# Design review: a minibinder against an archaeal DUF4325 protein

The target was a DUF4325 domain-containing protein from Archaea, and the sequence used may represent one domain of it.

Target sequence: MITCQSETILSLRAQVSSNLALRYSADDLFDYINNLNESRIVLDFSGIESITRSFAHQYILNKSKSNKQIVECDVPINIKPMFELVERQHSNQRREAIIAI

Starting minibinder, 92 residues: DEEEIDEEEERLFQKAFKKLGIDEDELREFLYFALFKMTPSEIERELARLARRNPDKVREEDIDKLFRAIIKLKKGGHENIEDFFFYFAKKQ

Predicted structure:
Amino acid sequence: MITCQSETILSLRAQVSSNLALRYSADDLFDYINNLNESRIVLDFSGIESITRSFAHQYILNKSKSNKQIVECDVPINIKPMFELVERQHSNQRREAIIAI
Amino acid sequence: DEEEIDEEEERLFQKAFKKLGIDEDELREFLYFALFKMTPSEIERELARLARRNPDKVREEDIDKLFRAIIKLKKGGHENIEDFFFYFAKKQ
Repeated sequence: MITCQSETILSLRAQVSSNLALRYSADDLFDYINNLNESRIVLDFSGIESITRSFAHQYILNKSKSNKQIVECDVPINIKPMFELVERQHSNQRREAIIAI
Repeated sequence: DEEEIDEEEERLFQKAFKKLGIDEDELREFLYFALFKMTPSEIERELARLARRNPDKVREEDIDKLFRAIIKLKKGGHENIEDFFFYFAKKQ
């Protein structure tokens, strides 16, 4: 039997912008995501032209706090290094905070 | 004085961003995106999100002034934009 549980697919460009500039837009994005019924969210990065460090940091922080399974797809080559760097730094900080509990 | 960003508008930028805890590097990144990559609609949306998420710190009047200053700078052409970036790049 086919279940009704489906993932939802969101265009990051449509939800935010082609140019990811302010950390507050990452907050708005995750306020929307966290109120969706689906537990699995596919974020489509097609058409993203640029990203600031500020947006990237806030995005990664918000993703780590979210209960949703976030799957990123079609991340442009020029954006990917920024996300990988910020994600690594955040993983190290998060591990240290968990240990301090 | 009507078609160019003046020193009072530059102080408004710095004052507004300082109230929001946005440092100089974040300001420079945002202004670069706003001036060279974003449409007026995108800029307006970003600033609206900024205001909505900081209601205790940012008034809509401040956002209107900031938006108008950015649009005024975009309309001034590439020479005004280059002068603006040289001004901000020349930090002390």

The site spanned helices and loops of the target. It combined nonpolar and aromatic side chains (V16, A21, L22, Y24), a polar stretch from S17 to N19, basic R23, acidic D27 and D28, and a patch formed by S50, T52, R53 and S54. The starting binder met it mainly through its second and third helices.

All structures and binding effects here were computed, and confirming them would take experiments. Each candidate was made from, and compared with, the template, meaning the best design up to that point. Mutations always refer to the binder.

## 1. E26Y and F33G

With E26Y and F33G, the candidate came out far behind the starting design in the prediction. In helix 2, E26 had formed a salt bridge with target R23, while F33 lay against target L20, A21 and S50 to T52. The candidate could not be placed reliably. The lost charge may have mattered, as may glycine's tendency to destabilize helices.

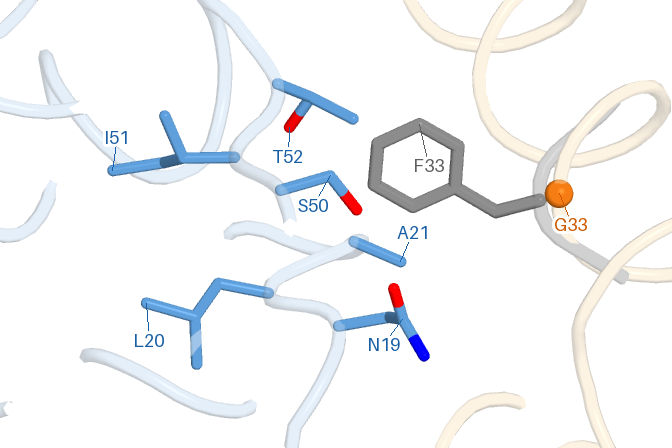
F33G overlaid on the template's pose near target A21, S50 and T52, with the old side chain gray, the new one orange and target residues blue. Here and below, any dashes link polar atoms that lie close in one sampled model; only those that persist from model to model count as bonds in the text.

## 2. E46R and R52Q

E46R and R52Q together were expected to hurt greatly. In helix 3, E46 had hydrogen-bonded to target S25, and R52 had paired with target D28. No dependable complex emerged, but glutamine cannot keep a salt bridge, and arginine at 46 may have been repelled by the binder's nearby arginines.

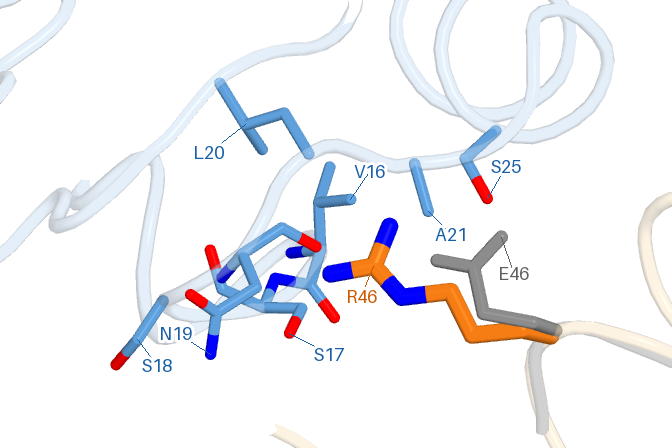
E46R laid onto the template's pose, with target V16 to A21 and S25.

## 3. E29N, F30Y and R49K

The combination of E29N, F30Y and R49K fell far behind in the prediction. E29 had touched target T52, and F30 had rested on target L22. R49 had linked the target's Q15 backbone, S25 and D28. Lysine keeps the charge but offers fewer hydrogen bonds than arginine, which was one possible cost, although the binding mode was too uncertain to check.

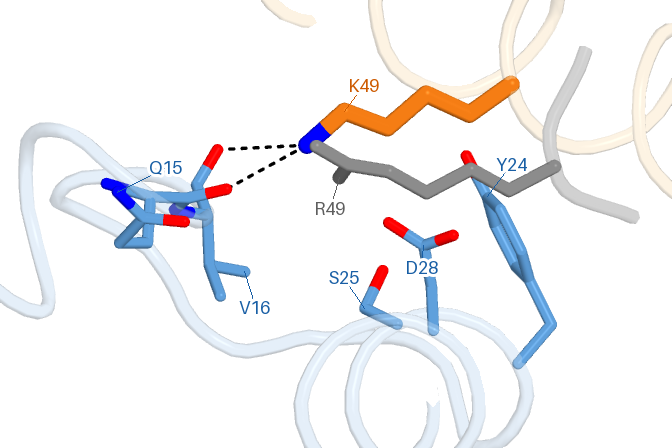
R49K beside target Q15, V16, Y24, S25 and D28.

## 4. E29S and R52W

Pairing E29S with R52W was expected to hurt severely. Serine shortened the side chain that had met target T52, and tryptophan put a bulky neutral ring where arginine had complemented target D28. Either loss could have contributed, and the model settled on no clear arrangement.

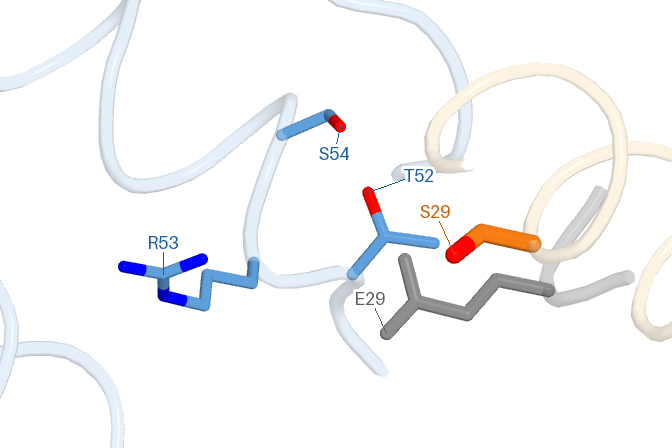
E29S next to target T52, R53 and S54.

## 5. E26A and R52M

E26A with R52M left the candidate far behind in the prediction. Both mutations replaced a charged side chain with a nonpolar one, taking salt-bridge partners from target R23 and D28. Losing an anchor on each helix may explain why the binder had no well-defined position.

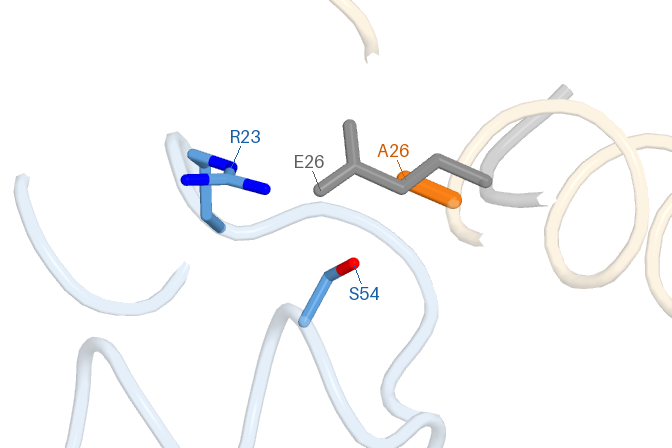
E26A with target R23 and S54.

## 6. E26Y and E46V

The candidate carrying E26Y and E46V came out far behind in the prediction. Tyrosine lacked the charge that had matched target R23, and valine's side chain could not hydrogen-bond to target S25. With no trustworthy structure and E26Y also present, this did not establish that position 46 needed to be polar.

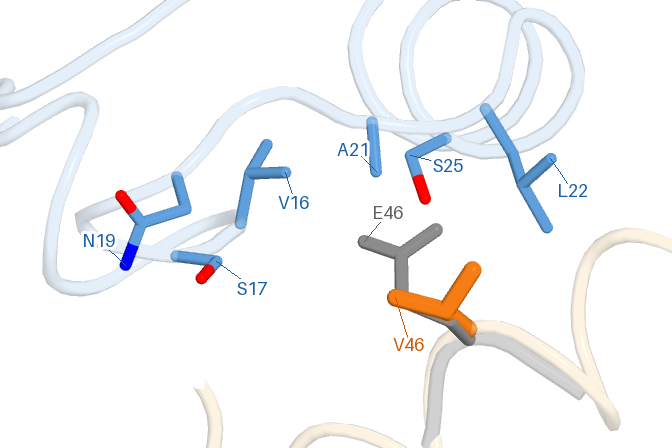
E46V superimposed on the template's pose near target V16, A21, L22 and S25.

## 7. I22A and R49E

I22A plus R49E was expected to hurt by a wide margin. Loop residue I22 had only grazed target R23 and Y24, whereas R49 had been closely engaged with target S25 and D28. Placing an acid opposite D28 seemed the likelier problem, though the candidate's own contacts remained unresolved.

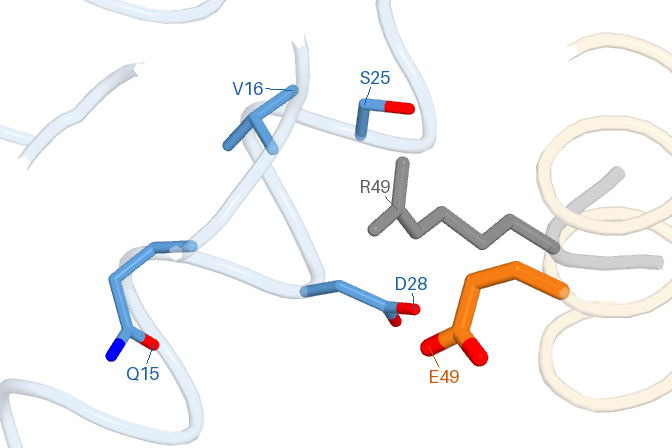
R49E overlaid on the template's pose, with target Q15, V16, S25 and D28.

## 8. F33W, E42Q and L50A

Together, F33W, E42Q and L50A came out behind in the prediction. Despite its size, W33 kept only target S50 among phenylalanine's partners. Q42 hydrogen-bonded to target S18 and N19 instead of S17, and A50 retained target Y24 but lost L22. Elsewhere, binder F30 and E46 reached target A21, E46 bonded to the target's L22 backbone, and binder K37 left S50. The new contacts apparently did not make up for the lost packing.

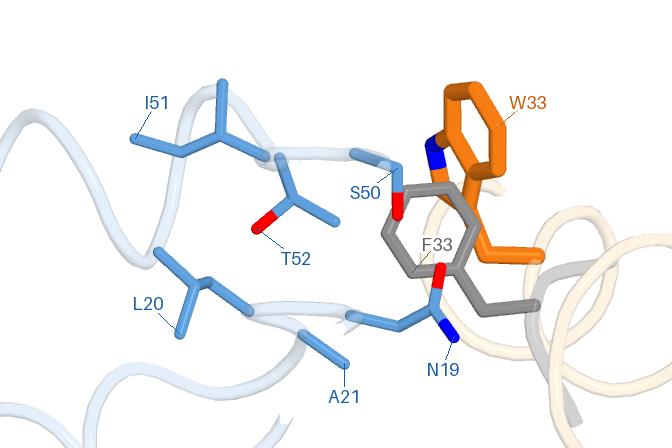
F33W amid target N19 to A21 and S50 to T52.

## 9. E26R and F33Y

The prediction put the candidate with E26R and F33Y far behind. Arginine set a positive charge where glutamate had attracted target R23, and tyrosine added a hydroxyl to the ring lying between two target loops. Repulsion was a plausible cause, but no reliable complex was available to examine.

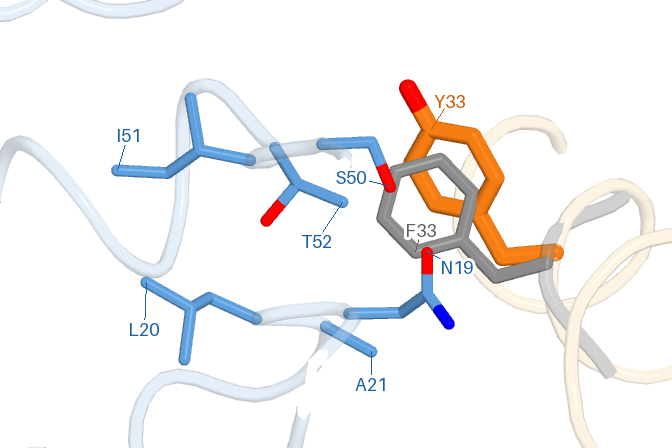
F33Y laid onto the template's pose near target N19 to A21 and S50 to T52.

## 10. E42A and L50I

E42A combined with L50I was expected to hurt. Alanine removed the group that had hydrogen-bonded to target S17. Isoleucine stayed hydrophobic but branches nearer the backbone, which may have altered the fit against target L22 and Y24. The candidate's placement was uncertain.

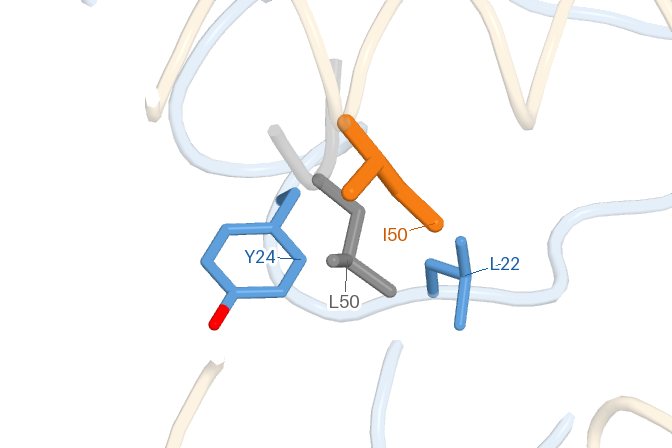
L50I beside target L22 and Y24.

## 11. R53N and N54E

With R53N and N54E, the design came out behind in the prediction. Binder R53 had formed salt bridges with target D27, D28 and D31, and both original residues had contacted target Y24. No firm binding mode was found, perhaps because the end of helix 3 had become more negative opposite an acidic patch.

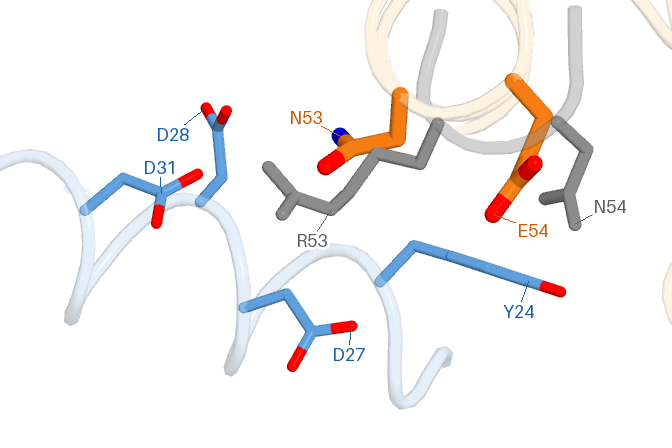
R53N and N54E with target Y24, D27, D28 and D31.

## 12. F33V and R52K

F33V and R52K came out ahead in the prediction, and this candidate became the template. V33 sat against target N19 and A21, giving up the ring's reach to S50, I51 and T52, while K52 preserved the salt bridge to target D28. Binder R45 gained a hydrogen bond to the target's A14 backbone, and binder E46 gained contact with target L22.

An aromatic residue at 33 was therefore dispensable in the model. A smaller side chain may have let the helices settle differently, but neither mutation was tested alone.

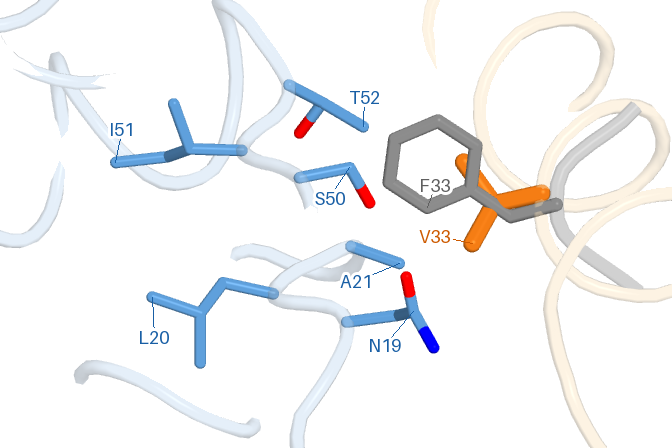
F33V with target N19 to A21 and S50 to T52.

## 13. L20T, I22F and R49H

Adding L20T, I22F and R49H to the new template was expected to hurt greatly. T20 kept a backbone hydrogen bond to target Y24, and F22 touched target L22 as well as Y24. H49 met target Y24, S25 and D28, but a hydrogen bond replaced the D28 salt bridge, and arginine's bonds to S25 and the V16 backbone disappeared.

Binder E29 and R45 also lost hydrogen bonds, while G21 and E26 gained them. The shorter, mostly neutral histidine was a reasonable suspect, though not an isolated one.

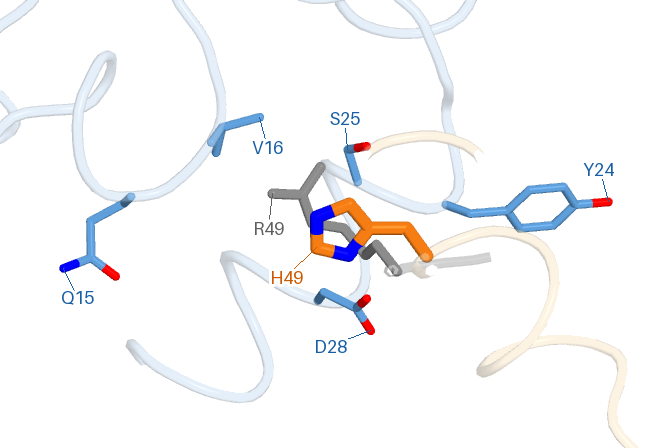
R49H near target Q15, V16, Y24, S25 and D28.

## 14. L27A, E46I and E82K

L27A, E46I and E82K were jointly expected to help, and all three joined F33V and R52K in the template. E46 had touched target L22 and hydrogen-bonded to S25, whereas I46 lay against target Y24. Binder D23 gained a salt bridge to target R23, R45 bonded to the target's V16 backbone, and R49 reached Y24. In exchange, binder I22 lost Y24, V33 lost A21, and E29 lost its bond to the target's R53 backbone.

Nonpolar packing around the tyrosine ring offered one explanation. Positions 27 and 82 made no lasting target contact before or after, so contacts could not reveal their contribution.

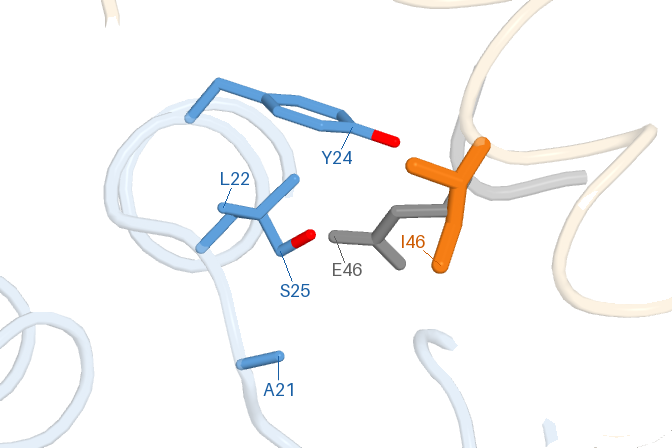
E46I alongside target A21, L22, Y24 and S25.

## 15. E29K, V33A and E42R

E29K, V33A and E42R put the candidate far behind the updated template in the prediction. E29 had touched target T52 and hydrogen-bonded to S54, V33 had met target N19, and E42 had bonded to target S17. No credible complex resulted. Lysine and arginine side chains cannot accept hydrogen bonds from serine as glutamate does, and alanine may have offered too little surface.

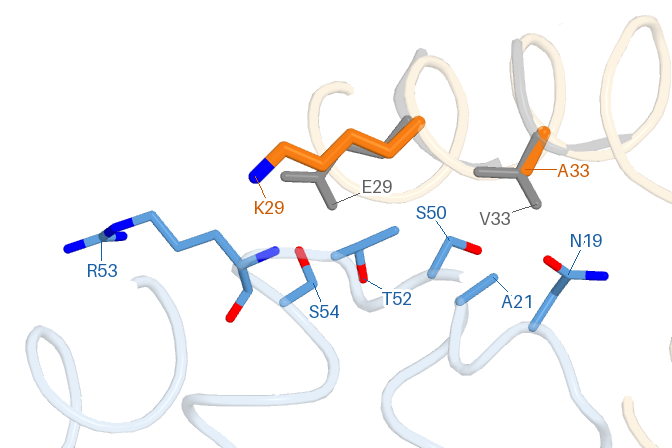
E29K and V33A overlaid on the template's pose near target N19, A21, T52 and S54.

## 16. E26R and E42A

E26R alongside E42A was expected to hurt badly. E26 had contacted target L22 and S54 and held R23 through both a salt bridge and a bond to its backbone. Reversing that charge probably disrupted the pairing, while alanine gave up the hydrogen bond to target S17. The model could not locate the binder with confidence.

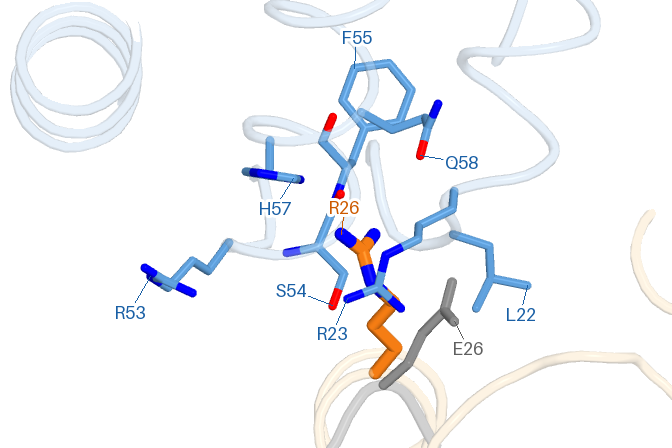
E26R laid onto the template's pose near target L22, R23, R53 and S54.

## The final design

Candidate 14 was the best overall, carrying L27A, F33V, E46I, R52K and E82K. It came out far ahead of the starting design in the prediction, with a confidently modelled interface.

Final sequence: DEEEIDEEEERLFQKAFKKLGIDEDEAREFLYVALFKMTPSEIERILARLAKRNPDKVREEDIDKLFRAIIKLKKGGHENIKDFFFYFAKKQ

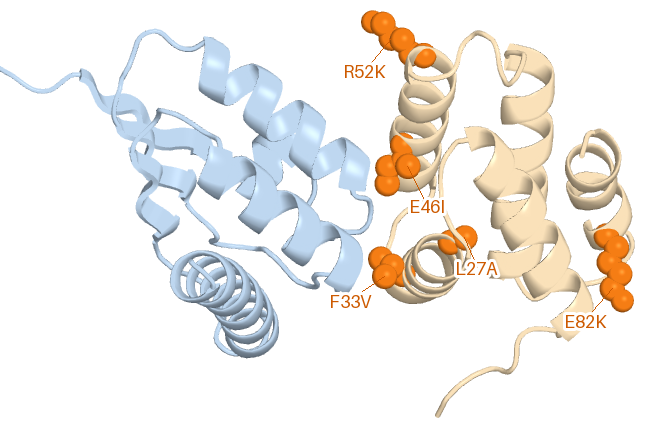
The whole final complex, with the target pale blue, the binder pale orange and side chains that differ from the start as orange spheres.

## What this target wants from a binder

The predictions favored a hydrophobic center, with binder I22 and F30 on target L22, and binder I46 and L50 on target Y24. Beside it, compact V33 and M38 rested against target N19.

Complementary charges flanked that center. Acidic binder D23 and E26 paired with target R23, while binder R49 and R53 both lay against Y24 and paired with target D28. At 52, lysine was the only replacement carried forward, although its salt bridge was not among the final contacts. Binder E29 and E42 supplied hydrogen-bond acceptors for target S54 and S17, and R45 bonded to the target's V16 backbone.

The predictions disfavored candidates that removed the acids at 26, 29 or 42, replaced arginine at 49 or 53, neutralized 52, or put glycine or a larger aromatic at 33. Because every candidate combined mutations, these preferences remained inferences about individual positions.